Mutating a nanobody against a cation transport ATPase

This site on a cation transport ATPase from Alphaproteobacteria poses a problem of mixed chemistry. Its helix, strand and loop residues place hydrophobic side chains among charged and polar ones, so a binder has to cover greasy surface without stranding polar groups away from water. The binder here is a 124-residue nanobody. All structures and binding effects are computed, not measured, and may be mistaken.

Target sequence: MSTTENLWRFARQTRIAHHIPGRVRLKLDGQAEGAAAEVRNFIDAASRAAGIRSINVNPLARSCVVEYDPAQIAPSAWQDIVDGTRSPHAERLLQALAGT

Starting nanobody: QVQLVETGGGLVQPGGSLRLSCTASGFTVDEYFMNWVRQAPGKGLEWLSLIYGVRPIKSYADSVKGRFTISRDNAKNTLYLQMNSLQPDDTAVYFCARNDASNVFIPLGGLGHWGQGTQVTVSS

Predicted structure:
Amino acid sequence: MSTTENLWRFARQTRIAHHIPGRVRLKLDGQAEGAAAEVRNFIDAASRAAGIRSINVNPLARSCVVEYDPAQIAPSAWQDIVDGTRSPHAERLLQALAGT
Amino acid sequence: QVQLVETGGGLVQPGGSLRLSCTASGFTVDEYFMNWVRQAPGKGLEWLSLIYGVRPIKSYADSVKGRFTISRDNAKNTLYLQMNSLQPDDTAVYFCARNDASNVFIPLGGLGHWGQGTQVTVSS
């Protein structure tokens, strides 16, 4: 299973709780308890990815806030990845998370 | 054997500062999500902050953001919490804890190893 495929699997276990261009709150579905490596991989990837400025994690709310540059990451890409829509913007976001 | 030992608690006046330490043995602190959690008298556990990885990644609860700073010295295998602008509501037992599940989104039950705690009392 490729790094990109693992990120798709993780993203479909999240939803957008709040989003404005440049700042998105992702909330993890309560059923993702067995996805420890995927959660860690996402947090590591997001902290390194081009176009992501910061990530702030709230374990009790099971959420994180990602601040990003909308000139580098299209805001629509976030909704696409949580929906499983493989748009060009979503693929570019996942490539940035995978470190390509 | 995994052990965590907190030190640095005490009595401080409102507006004061304290630095808590948590010395770990049996594992390397940069390999796990390490957390600070507190419990005020008669209250439940409140997650405060975490640190993870070599960069590191740091996060804070809204209640302490801007006043508390988590840090780590990997050579000493020690975690710190710098607490500034302390108020009476910060009175609690403070714990460091290791996330054994490696999933940061698991509730506090995923914190499988805890220190004994150190008392912080903020009182005039």

At the start, the nanobody's CDR3 lies against target residues including Leu28, Ala36, Val39 and Val57. CDR2 meets target Ile43, Asp44, Ser47 and the stretch around Val57, while framework Trp47 covers target Pro59 and Leu60.

Step 1. The predicted effect of p.Ser102Gly on binding, judged against the starting design, is an improvement. This CDR3 position only grazes target Ala36 and Arg40 before and after, so contacts do not explain the gain. Glycine may let the loop adopt a more comfortable shape. The mutation is kept.

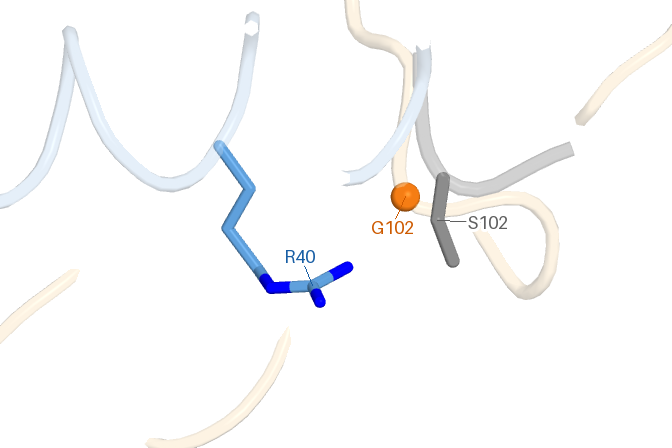
The p.Ser102Gly site near target Arg40, with the old side chain gray, the new residue orange and the target blue. The close-ups each come from a single predicted structure, whose polar contacts are dashed; the text counts only contacts that most of the models share.

Step 2. Against the best design so far, p.Leu50Asp is predicted to leave the nanobody a far poorer binder. Leu50 in CDR2 rests on target Val57; with aspartate, no reliable binding arrangement emerges. Burying a charge against hydrophobic surface is the likely cost. Leucine stays.

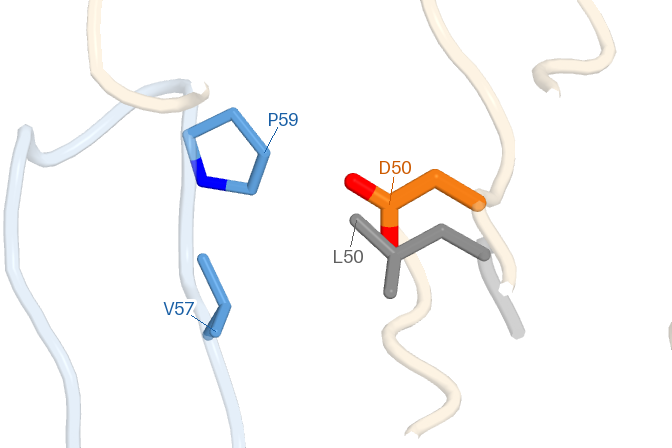
The p.Leu50Asp site with target Val57 and Pro59.

Step 3. Per the model, p.Ala101Ser probably boosts affinity for the target. Either residue at this CDR3 position merely brushes target Ala36, leaving the gain unexplained by contacts. The hydroxyl may suit a partly solvated spot. Ser101 is carried forward with Gly102.

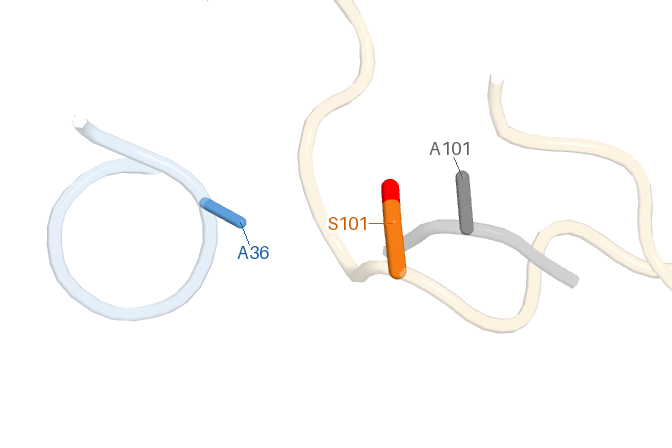
The p.Ala101Ser site beside target Ala36.

Step 4. When p.Gly102Ser/p.Asn103Tyr/p.Ile106Ala is introduced into CDR3, the modelled complex is about as tight as before. Ser102 hydrogen-bonds to target Arg40, and binder Arg55 gains a bond to the backbone of target Arg53. Tyr103 gives up asparagine's bond to the target Ala32 backbone, keeps Ala36 and Val39, and reaches Glu33, which binder residue 106 releases. Gains and losses may cancel, and none of these mutations is kept.

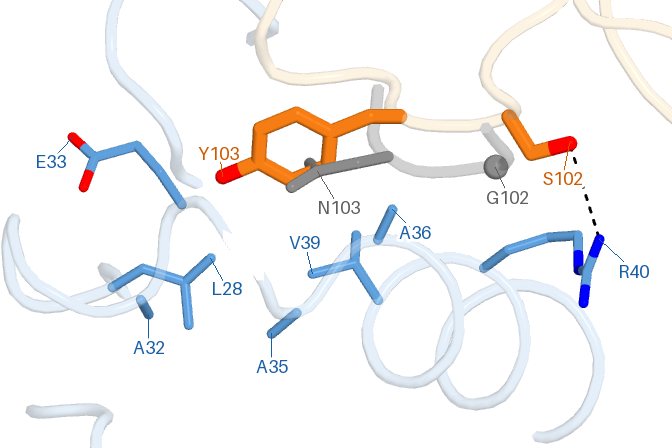
The p.Asn103Tyr and p.Gly102Ser sites with target Ala32, Glu33, Ala36, Val39 and Arg40.

Step 5. For p.Pro107Leu, the computed call is no real difference. Proline and leucine at this CDR3 position both lie against target Pro59 and Leu60, suggesting that either nonpolar side chain serves. The mutation is set aside.

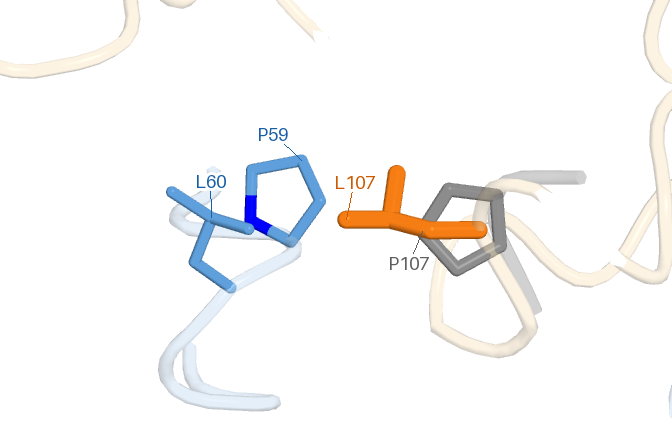
The p.Pro107Leu site with target Pro59 and Leu60.

Step 6. There is reason to expect that p.Ile57Asp/p.Ser59Ile/p.Phe105Met makes binding much weaker. In CDR2, Ile57 normally contacts target Ile55, and Ser59 hydrogen-bonds to the target Val57 backbone. CDR3's Phe105 nestles among target Leu28, Val39, Val57, Arg62 and Ser63. The variant cannot be placed with confidence, and this step cannot apportion the damage. It is dropped.

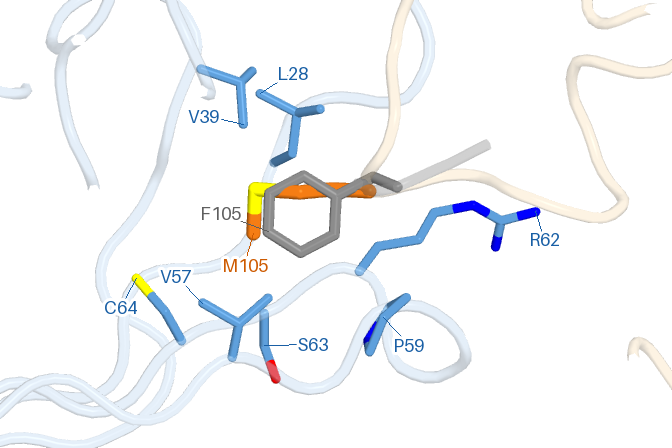
The p.Phe105Met site among target Leu28, Val39, Val57, Arg62 and Ser63.

Step 7. The predicted effect of p.Tyr52Val on binding is a large reduction. Tyr52 in CDR2 leans on target Ile43 and Asp44 and hydrogen-bonds to the latter. Valine has neither the reach nor the hydroxyl, which probably explains why no convincing complex forms. Tyrosine stays.

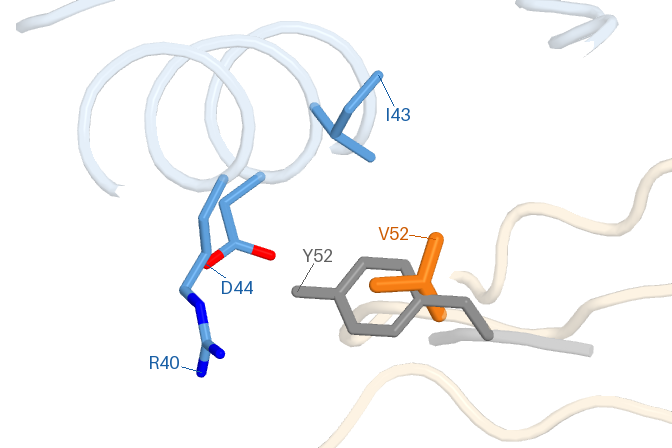
The p.Tyr52Val site with target Arg40, Ile43 and Asp44.

Step 8. Against the best design so far, p.Gly102Glu is predicted to give a poorer binder. Glycine hardly reaches target Ala36, Val39 and Arg40, whereas glutamate presses against Ala36 and Arg40. More contact, even beside an opposite charge, apparently does not repay the added bulk or lost backbone freedom. Glycine stays.

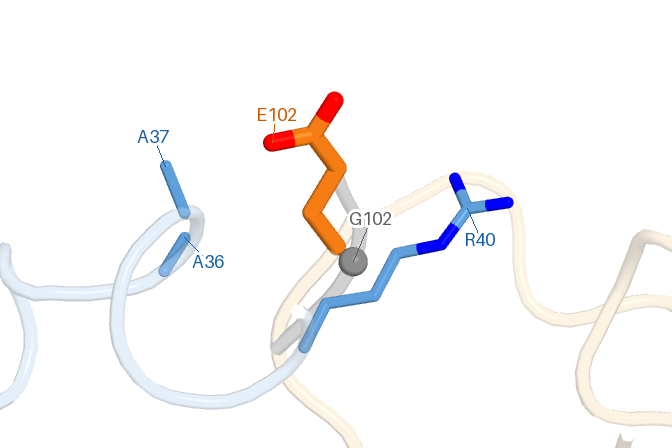
The p.Gly102Glu site with target Ala36, Ala37 and Arg40.

Step 9. Per the model, p.Gly102Phe probably lowers affinity for the target. The ring settles against target Arg40, which glycine only skims. With both a charged and an aromatic replacement losing ground, size or loop geometry seems a likelier cause than polarity. Gly102 is retained.

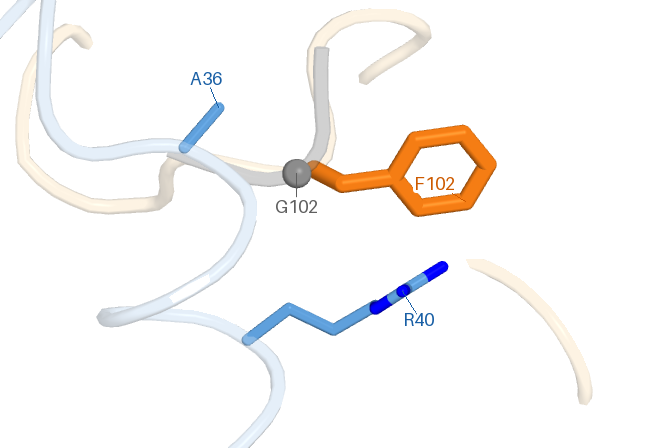
The p.Gly102Phe site with target Ala36 and Arg40.

Step 10. When p.Ser101Thr is introduced, predicted binding is essentially no different. Threonine keeps the faint touch on target Ala36 and adds one on Arg40, while binder Val104 and Phe105 lose their packing against target Val57. These shifts have no clear net effect, and serine stays.

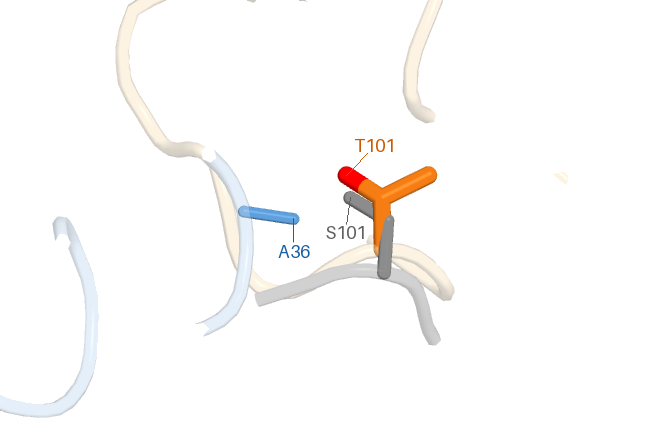
The p.Ser101Thr site beside target Ala36.

Step 11. For p.Ile106Leu/p.Pro107Leu/p.Gly109Pro, the computed call is better. Within CDR3, residue 106 lets go of target Glu33, residue 107 still covers target Pro59 and Leu60, and residue 109 has no lasting contact either way. Contacts do not explain the gain. Since p.Pro107Leu alone is neutral, the other mutations or the combination may favorably reshape the loop. All three are kept.

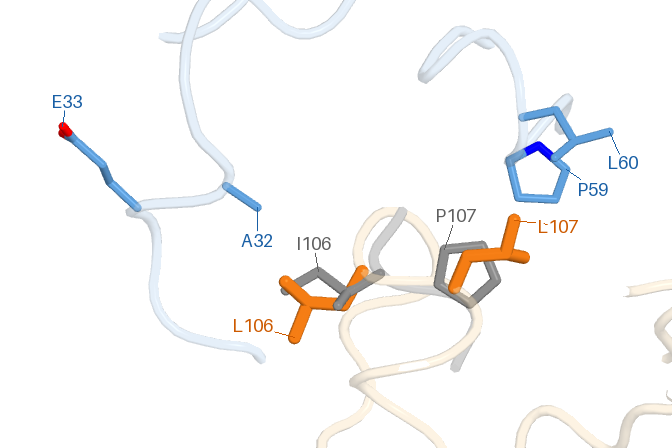
The p.Pro107Leu and p.Ile106Leu sites with target Ala32, Glu33, Pro59 and Leu60.

Step 12. There is reason to expect that p.Arg55Gln/p.Ser59Ile/p.Phe105Leu makes binding much weaker. Arg55 in CDR2 only grazes target Ser47 beforehand, but Ser59 supplies the bond to the target Val57 backbone, and Phe105 covers the patch around target Leu28 and Val39. No dependable complex results, and the individual effects cannot be separated. The set is discarded.

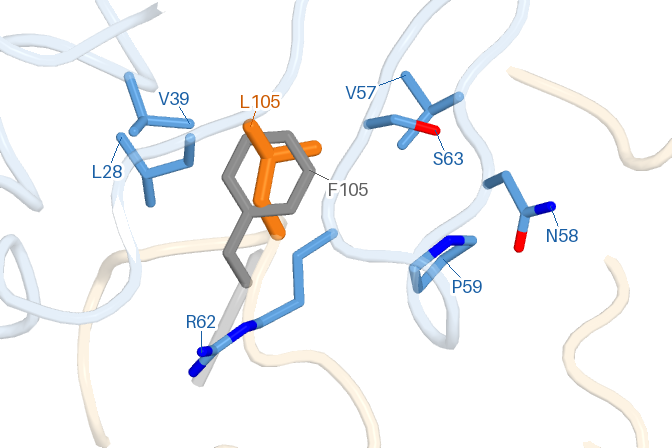
The p.Phe105Leu site among target Leu28, Val39, Val57, Pro59, Arg62 and Ser63.

Step 13. The predicted effect of p.Ser59Phe, judged against the best design so far, is a reduction in binding. Phenylalanine spreads over target Val57, Asn58 and Pro59 but loses serine's hydrogen bond to the Val57 backbone. The new packing seems an incomplete substitute, and serine stays.

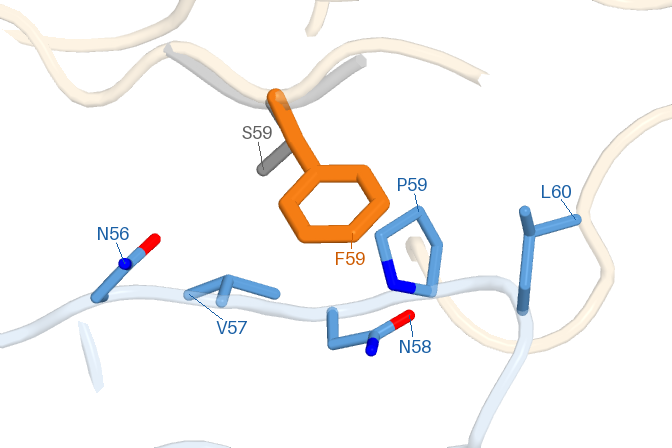
The p.Ser59Phe site along target Asn56, Val57, Asn58, Pro59 and Leu60.

Step 14. Against the best design so far, p.Gly102Val/p.Asn103Met/p.Phe105Asp is predicted to leave a far poorer binder. Originally, Gly102 and Asn103 face target Ala36 and Val39, while Phe105 sits against target Leu28, Val39 and Val57. The variant finds no credible fit. A carboxylate on that hydrophobic patch is a plausible cause, though the other mutations may contribute. None is kept.

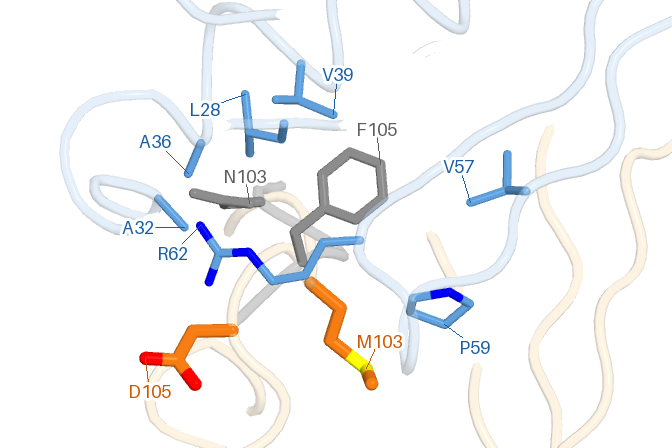
The p.Phe105Asp and p.Asn103Met sites with target Leu28, Ala36, Val39, Val57 and Arg62.

Step 15. Per the model, p.Ser59Ile probably lowers affinity sharply. Isoleucine cannot make serine's bond to the target Val57 backbone, and the nanobody's placement becomes uncertain. Branching close to the main chain may make it harder to accommodate than phenylalanine. Serine stays. This mutation could account for steps 6 and 12 by itself, so they say little about its companions.

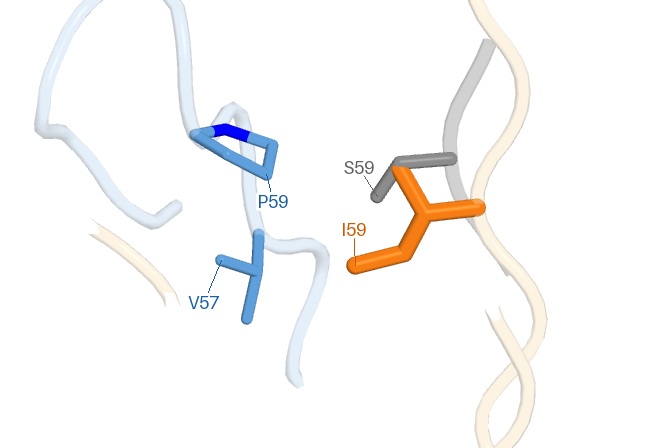
The p.Ser59Ile site with target Val57 and Pro59.

Step 16. When p.Val29Ile/p.Asn99Leu/p.Leu108Phe is introduced, the modelled complex is tighter. Residue 29 in CDR1 and residues 99 and 108 in CDR3 make no persistent target contact before or after. Elsewhere, the backbone of binder Phe105 gains a hydrogen bond to target Arg62, while Phe105 leaves target Pro59 and binder Leu107 leaves target Leu60. The benefit may be indirect, through packing within the nanobody. All three are kept.

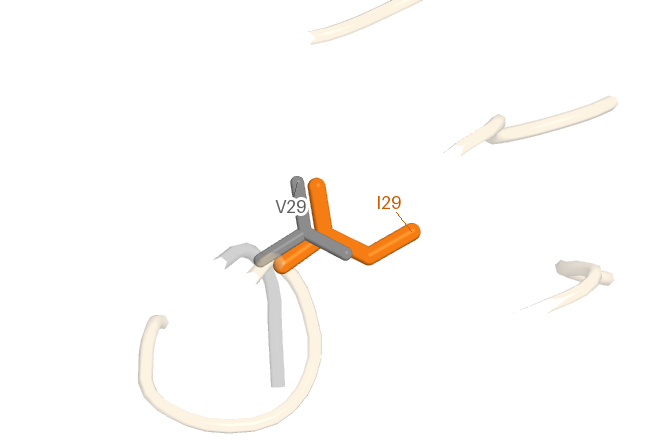
The p.Val29Ile site, with no target residue close enough to be drawn.

Step 17. For p.Ser59Asp/p.Ser101Lys/p.Phe105Leu, the computed call is far worse. Charges replace the serine bonded to the target Val57 backbone and the serine near target Ala36, and the ring beside target Leu28 and Val39 disappears. No trustworthy arrangement remains. Any of these could be responsible, and the set is dropped.

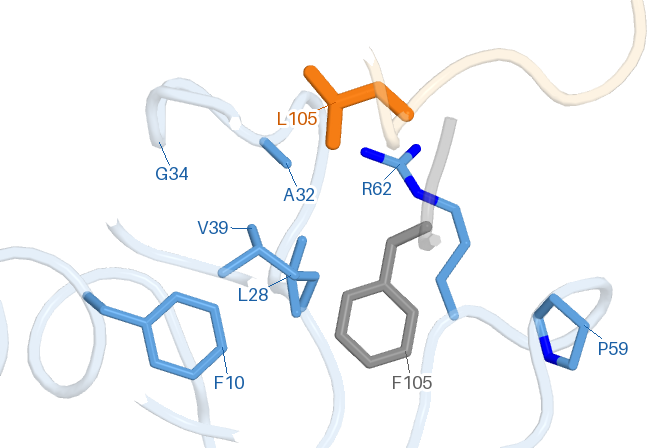
The p.Phe105Leu site, with the variant laid onto the earlier design's pose, near target Leu28, Val39, Pro59 and Arg62.

The best design overall comes from step 16 and is predicted to bind far better than the start. It carries p.Val29Ile/p.Asn99Leu/p.Ala101Ser/p.Ser102Gly/p.Ile106Leu/p.Pro107Leu/p.Leu108Phe/p.Gly109Pro, and its interface is modelled with confidence.

Final nanobody: QVQLVETGGGLVQPGGSLRLSCTASGFTIDEYFMNWVRQAPGKGLEWLSLIYGVRPIKSYADSVKGRFTISRDNAKNTLYLQMNSLQPDDTAVYFCARLDSGNVFLLFPGLGHWGQGTQVTVSS

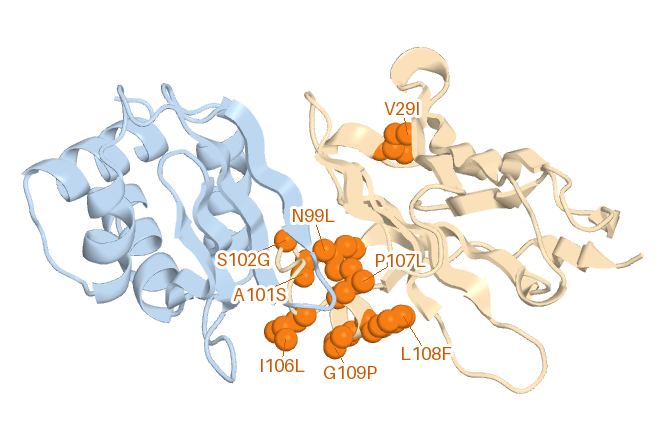
The whole final complex, with the target pale blue, the binder pale orange and side chains that differ from the start as orange spheres.

For this target, the predictions favor preserving the central contacts and adjusting the loops around them. Single mutations give the clearest guidance in CDR2: a hydrophobic Leu50 near target Val57 and Pro59, Tyr52 with its ring and hydroxyl at target Ile43 and Asp44, and a small hydrogen-bonding Ser59 at the target Val57 backbone. Binder Phe105 covers the patch around target Leu28, Val39 and Val57 and looks worth keeping, although it is never mutated alone. Binder Phe33, Trp47, Ile57, Val104 and Leu107 add nonpolar packing, Asn103 rests on the target helix, and Arg55 bonds to the target backbone at Ser47 and Arg53.

In CDR3, the predictions favor serine or threonine at 101 and glycine at 102, along with grouped nonpolar mutations that mostly lie off the interface. They argue against aspartate at binder position 50, shortening Tyr52 to valine, bulky hydrophobic residues at 59, and large side chains at 102, even ones that touch more of the target.